# Variants of a helical minibinder against DAD3

## The starting interface

The starting design was a 94-residue minibinder with three helices, all lying against the helices of DAD3, a subunit of the DASH complex from Eremothecium gossypii. Every structure and effect described here was computed, and none was measured.

Target sequence: MSDALSTLQRSVLEKYRTLADCLHELNDTLVELNTDSDTNPEQVLAQMREIEVKIALVGTLLKGSVYSLVLQRNMGKQAPGGKAK

Starting design: PSELERKAGKILGLSIEVFEDNIEMLRISGKSDKDIQKVKKQIQKLMEEKISKDLAASSSEGNDAESSIKRIQDFIKEFLEYVKLNEELLIAQL

Computed backbone of the complex, before any changes:
């Protein structure tokens, strides 16, 4: 039982690290886009709006993941950390 | 341009995988189905509210590409903090 949980936890940890890398890559691309003005402004704006929707959903999922991990940590029951994140 | 959408899609997909894996960790650790459904229902509600708000509002703060890029960069900064927090919480359980 603990082997299955530990295996999943390590896999998820790797995914968090990959997620952080992907977020840095997206930011780097945005920096390049902001300094390079070759592109059609109208097309860029429409694309940015769609990306904002996806990014907002990511935020909700990350908050949900924090909540899930807090519940998992409270297996013996402790007061929550006190402040919402 | 299509590179941005691909990267955003990868990030979203990975976030979904992580959330589902966190739910499975609750299940394996013995949390009741009621507790698990409460978490899923709450997140589903937040996602539905966010999608509804985004469909209703176009943005009131700035409507040029540079402003949108800045907002996304601010989101990324916040998300990296959440990723770090999730990492720390998970490591503490190992």
């Amino acid at each position: 039982m603990s082997d299955a949980l530990s295996t999943l936890q390590r896999s998820v940890l790797e995914k968090y690290r990959t997620l952080a890398d992907c977020l840095h890559e997206l930011n780097d691309t945005l920096v390049e886009l902001n300094t390079d003005s070759d592109t059609n402004p109208e097309q860029v704006l429409a694309q940015m709006r769609e990306i904002e929707v996806k990014i907002a959903l990511v935020g909700t999922l990350l908050k949900g993941s924090v909540y899930s991990l807090v519940l998992q940590r409270n297996m013996g029951k402790q007061a929550p950390g006190g402040k919402a994140k | 341009p299509s590179e941005l959408e691909r990267k955003a899609g990868k990030i979203l997909g990975l976030s979904i995988e992580v959330f589902e894996d966190n739910i499975e960790m609750l299940r394996i650790s013995g949390k009741s189905d009621k507790d698990i459904q409460k978490v899923k229902k709450q997140i589903q509600k937040l996602m539905e509210e966010k999608i509804s708000k985004d469909l209703a509002a176009s943005s009131s703060e700035g409507n040029d590409a540079e402003s949108s890029i800045k907002r996304i960069q601010d989101f990324i900064k916040e998300f990296l903090e959440y990723v770090k927090l999730n990492e720390e919480l998970l490591i503490a359980q190992l």

Binder helices 1 and 3 each bridged the N-terminal and C-terminal helical stretches of the target. Binder I11, I76 and F79 gathered around target L23, while binder N22 and N86 formed hydrogen bonds with target Y16. Helix 2 ran along the C-terminal stretch, past target L57, T60 and L61. Each variant was built on the best design so far, called the incumbent, and compared with it. All swaps refer to binder positions.

## Helices 1 and 2 and their neighbors on helix 3

D21L was predicted to stabilize the complex and became the incumbent. On helix 1, the aspartate had formed a salt bridge with target K15 while lying against target L8 and V12. Leucine gave up the salt bridge but kept all of these neighbors. A nonpolar side chain probably suited the two hydrophobic residues and the aliphatic stem of the lysine better than a carboxylate did.

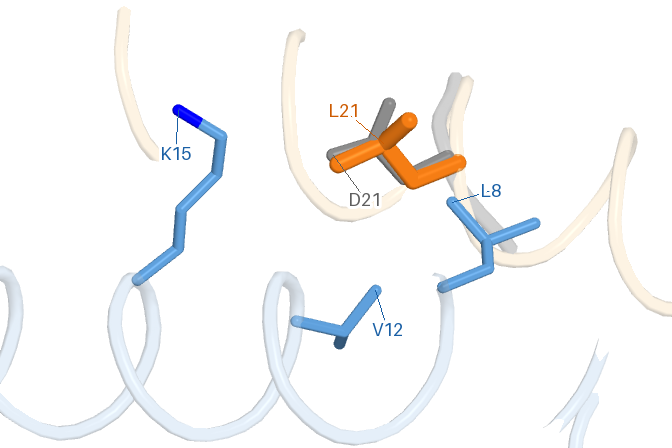
D21L beside target L8, V12 and K15, with the old side chain in gray, the new one in orange and target residues in blue. Each close-up shows one of several predicted models, with close polar atoms joined by dashes; the text goes by what most predictions agree on, which may be fewer bonds.

M47E, on helix 2, was predicted to destabilize the complex and was dropped. Methionine had covered target L57, T60 and L61, whereas glutamate no longer reached L61. Placing a charge against this leucine-rich surface probably carried a desolvation cost.

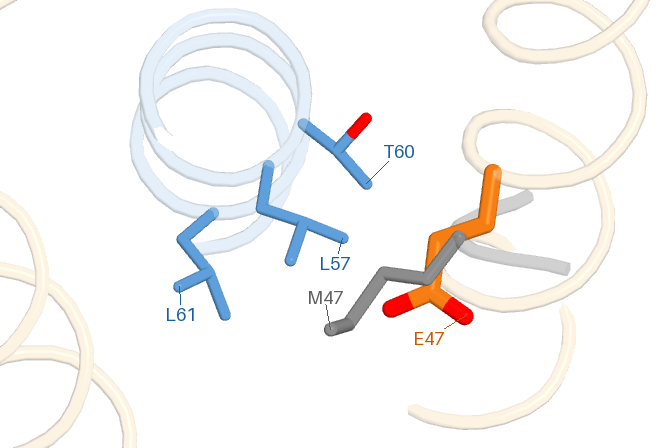
M47E beside target L57, T60 and L61.

With L12M on helix 1, predicted stability fell, and the incumbent stayed. Methionine kept the contacts with target L57 and V58 but exchanged target K54 for L61. The salt bridge between binder E5 and target K54 also disappeared, which may have contributed.

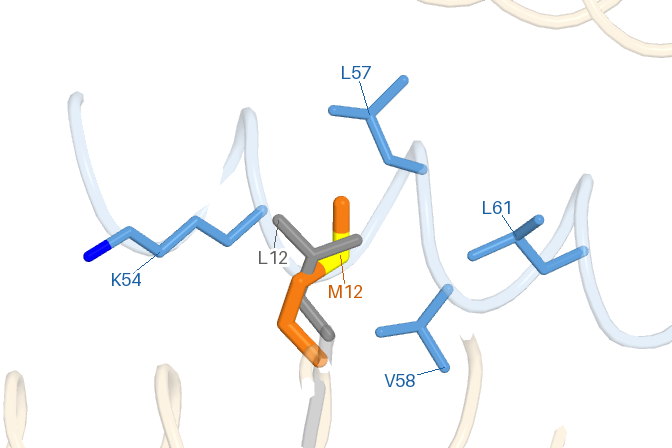
L12M among target K54, L57, V58 and L61.

L12E/I72W left predicted stability about the same and was not adopted. Glutamate stayed against target K54 and L57 but lost V58. On helix 3, tryptophan left target L30, kept I55 and spread over M48, I51 and E52. The larger ring may have offset a cost at position 12, but neither swap was tested alone.

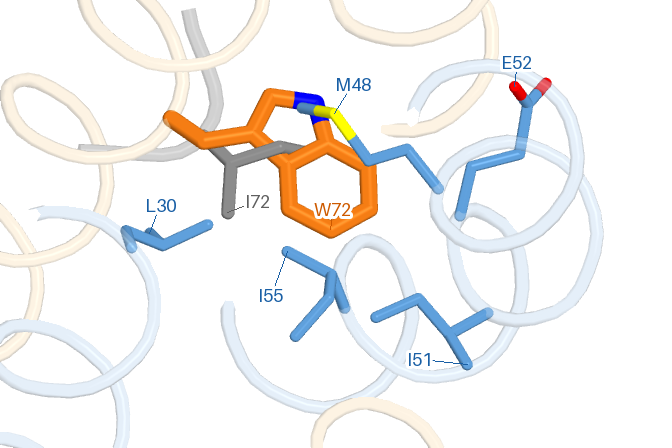
I72W among target L30, M48, I51, E52 and I55.

M25Q/L90S destabilized the modelled complex and was rejected. Glutamine on helix 1 retained target L5 and L8 but lost Q9 and Q72. On helix 3, leucine had spanned target Q9, V12, L13 and Y16, of which serine reached only L13. Both swaps withdrew nonpolar surface from the same end of the interface, so either could have been responsible.

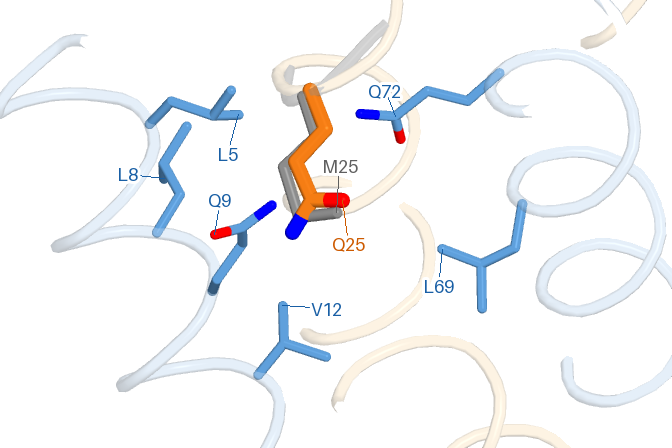
M25Q near target L5, L8, Q9, V12, L69 and Q72.

## The two ends of helix 1

P1S was predicted to stabilize the complex slightly and was carried forward alongside D21L. Neither the incumbent's proline nor the new serine, in the loop before helix 1, touched the target consistently, and binder S2 lost its contact with target Q47. The contacts did not explain the small gain.

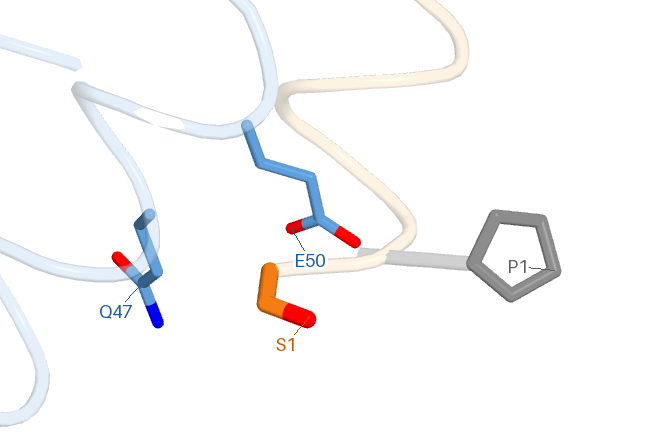
P1S near target Q47 and E50, with the old binder superimposed on the new pose.

S1M was predicted to destabilize the complex strongly, so serine remained. Unlike serine, methionine settled against target L33, V44, Q47 and M48. Farther along the helix, however, binder A8 parted from target K54, binder F19 left target G64, and binder N22 lost its backbone hydrogen bond with target S68. The methionine may have shifted helix 1, although these changes did not clearly account for so large a penalty.

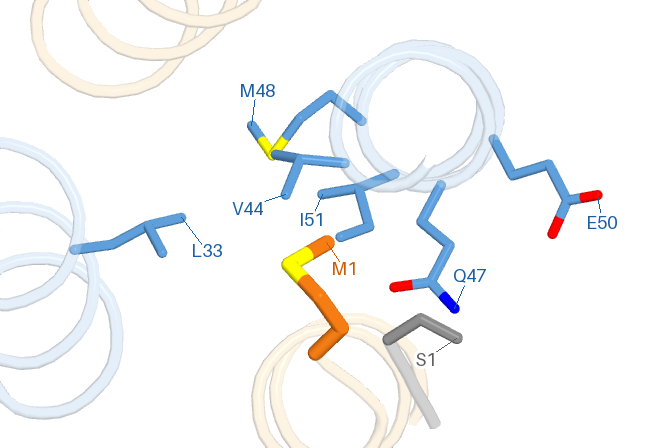
S1M near target L33, V44, Q47, M48, E50 and I51.

At the other end of the helix, M25I/I28L lowered predicted stability and was set aside. Isoleucine had the same partners as methionine, namely target L5, L8, Q9 and Q72. Leucine at position 28 kept target L5 and added L8. These local contacts offered no explanation, though binder N22 lost its hold on target S68 and L69, suggesting an altered fit nearby.

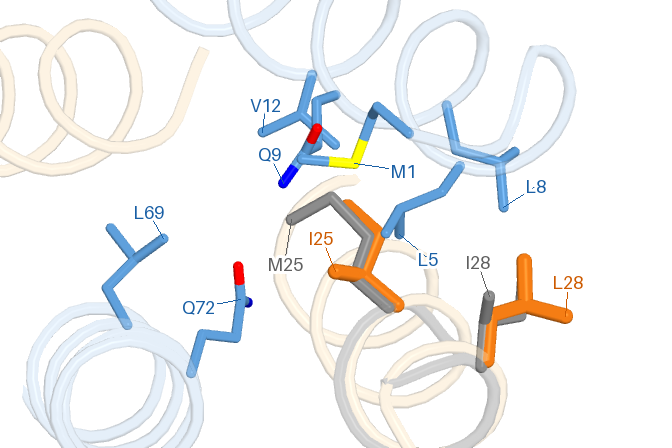
M25I/I28L near target M1, L5, L8, Q9, V12, L69 and Q72.

## The faces and edges of helices 2 and 3

L80Q was predicted to destabilize the complex and was not kept. This helix 3 leucine had rested on target A20, L23 and H24, while glutamine met only L23. The polar amide was probably a poorer cover for the patch.

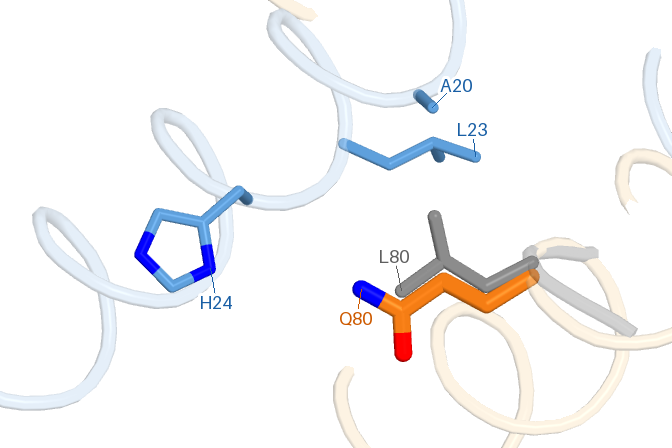
L80Q beside target A20, L23 and H24.

For I43D, the prediction was a less stable complex, leaving the incumbent in place. Isoleucine on helix 2 had lain over target G64, whereas aspartate only grazed target T60 and L61. Glycine leaves a hollow on a helix surface, which a bulky nonpolar residue presumably filled better than a short, charged one.

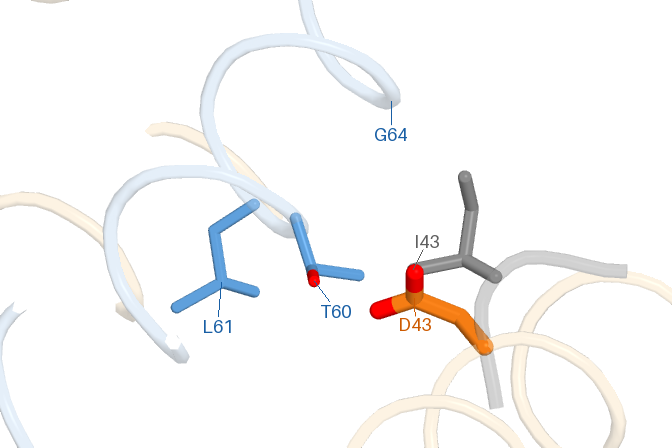
I43D near target T60, L61 and G64.

E87K made little difference to predicted stability and was not retained. Glutamate and lysine both leaned from helix 3 onto target L13 and Y16. Tolerance of the charge reversal suggested that the contact relied on the aliphatic stem common to both side chains.

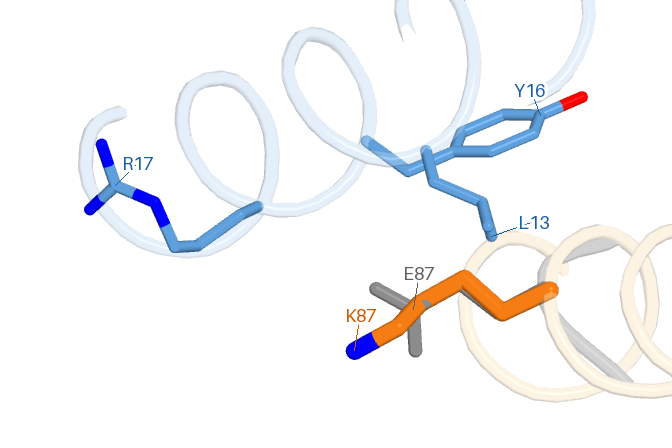
E87K beside target L13, Y16 and R17.

I16L/S58Q was predicted neither to stabilize nor to destabilize the complex, and the incumbent stood. Leucine on helix 1 firmed up a marginal contact with target L61. On helix 2, serine had only brushed target R49, while glutamine formed a hydrogen bond with target E52. Such a bond competes with water, which may be why the pair brought no net benefit.

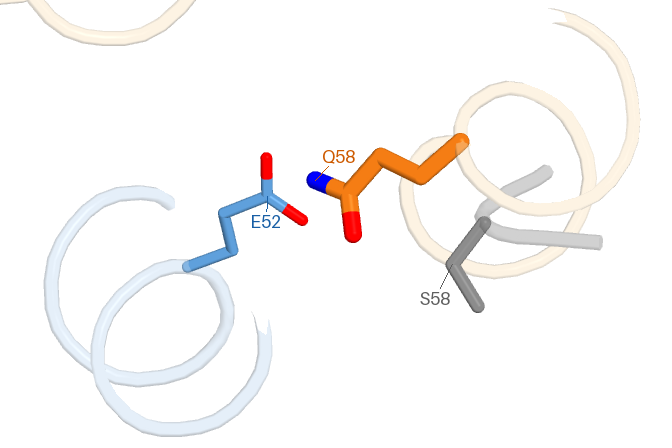
S58Q beside target E52.

I76V reduced the predicted stability of the complex and was discarded. Valine on helix 3 still met target L23 and L26 but fell short of N27, and the hydrogen bond from binder Q73 to target N27 was also lost. The site appeared to need the full reach of isoleucine, only one methylene group larger.

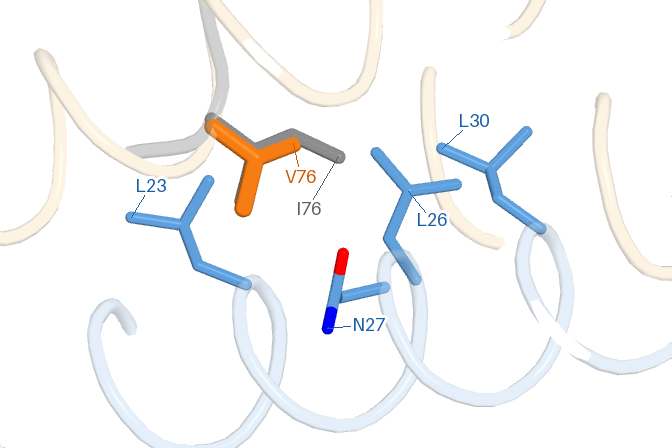
I76V among target L23, L26, N27 and L30.

Y82Q was essentially neutral in the prediction and was not carried forward. Tyrosine on helix 3 had contacted target L62 and K63, and glutamine kept only L62. The aromatic ring therefore seemed to contribute little.

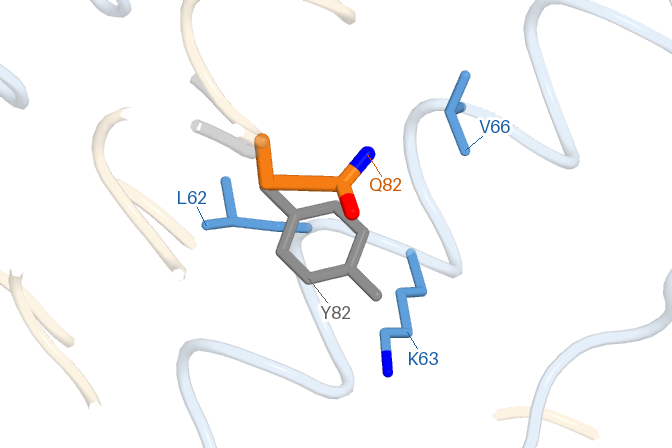
Y82Q near target L62, K63 and V66.

L46D/F79A was predicted to stabilize the complex, and both swaps joined P1S and D21L in the incumbent. Position 46 on helix 2 only skimmed target T60, whether as leucine or as aspartate. On helix 3, phenylalanine had touched target L23, I55, V58, G59 and L62, while alanine retained just L23. Meanwhile, binder I11 exchanged target L19 for I55, and binder K7 traded a hydrogen bond with target T29 for a salt bridge with target E25. Removing the ring may have relieved crowding and let the helices resettle, or aspartate may have suited a peripheral site. No variant separated the two effects.

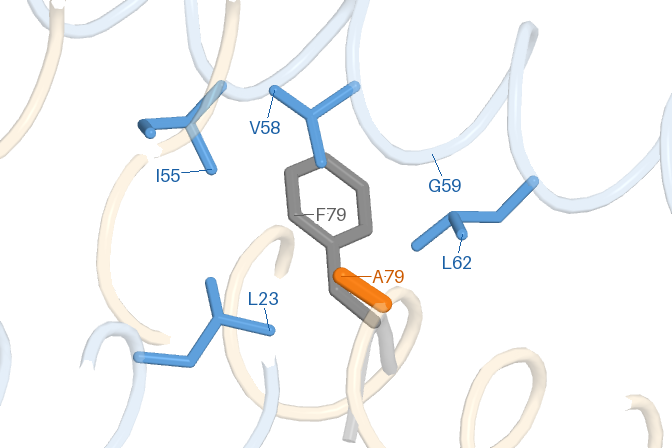
F79A among target L23, I55, V58, G59 and L62.

Predicted stability was about unchanged by D54V, which was not adopted. Aspartate on helix 2 had formed a salt bridge with target R49 but also sat near the negative charge of target E52. Valine lay against target E52 and V53. Losing an attraction and a repulsion together plausibly evened out.

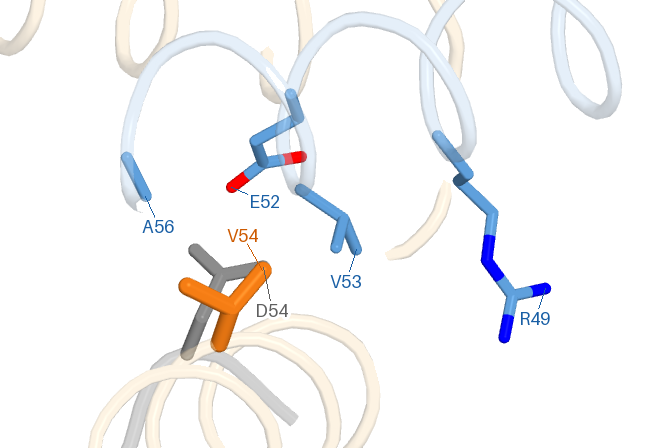
D54V near target R49, E52, V53 and A56.

Y82E had no appreciable predicted effect, so tyrosine stayed. Glutamate preserved the contacts with target L62 and K63, with no salt bridge evident to the lysine. Together with Y82Q, this suggested a position tolerant of long polar side chains.

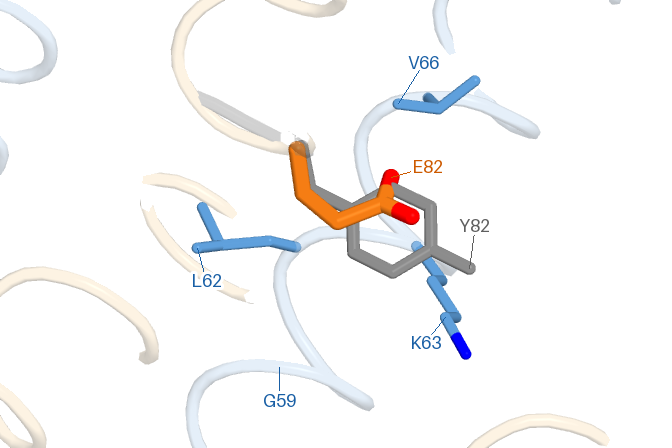
Y82E near target G59, L62, K63 and V66.

K31A/S58I left the modelled complex about as stable as before and was not taken up. In the loop after helix 1, alanine touched target M75 as lysine had. Isoleucine at position 58 made only glancing contact with target R49 and E52, hardly more than serine. Both positions probably lay at the margin of the interface.

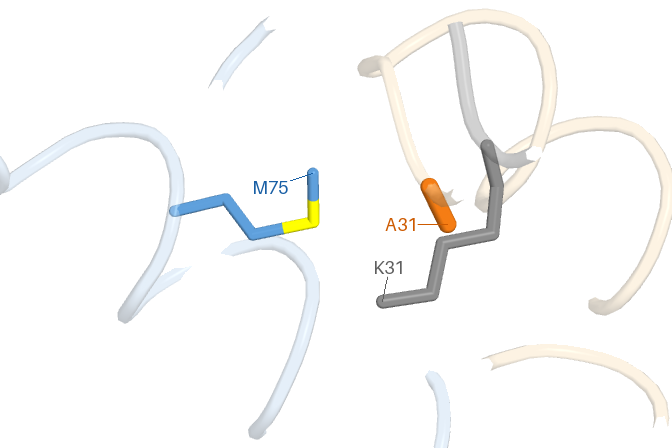
K31A beside target M75.

## The interface as a whole

The best design overall was P1S/D21L/L46D/F79A, which was predicted to form a far more stable complex than the starting design.

Final design: SSELERKAGKILGLSIEVFELNIEMLRISGKSDKDIQKVKKQIQKDMEEKISKDLAASSSEGNDAESSIKRIQDFIKEALEYVKLNEELLIAQL

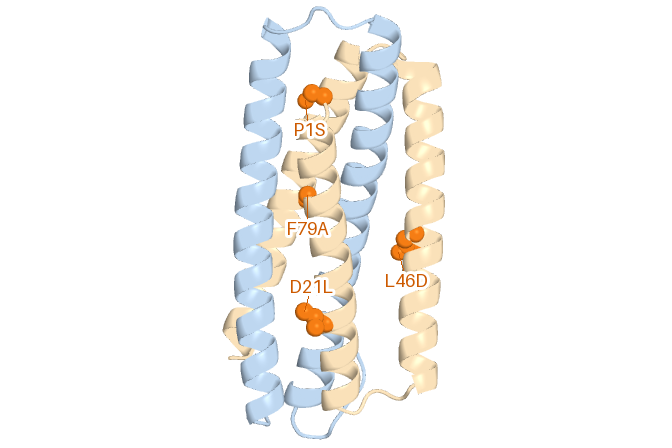
The whole final complex, with the target in pale blue, the binder in pale orange and the side chains that differ from the start as orange spheres.

The predictions favored a binder that covered the leucine-rich surfaces of DAD3 with nonpolar side chains of suitable size. Single swaps supported binder L21 against target L8 and V12, binder M47 against target L57 and L61, binder I43 over target G64, and binder I76 and L80 around target L23. Leucine was preferred to methionine at binder position 12, while support for keeping binder M25 and L90 came only from paired swaps. Binder N22 and N86 kept their hydrogen bonds with target Y16 in the final design, but were never varied.

More contact was not always favored. Serine was the best of the residues tried at binder position 1, and alanine at 79 was favored in combination with aspartate at 46. Binder positions 54, 82 and 87 tolerated changes of charge, and positions 16, 31 and 58 accepted paired swaps without benefit. The predictions argued against acidic residues at binder positions 21, 43 and 47, a polar residue at 80, a shorter side chain at 76 and a long hydrophobic one at the N-terminus.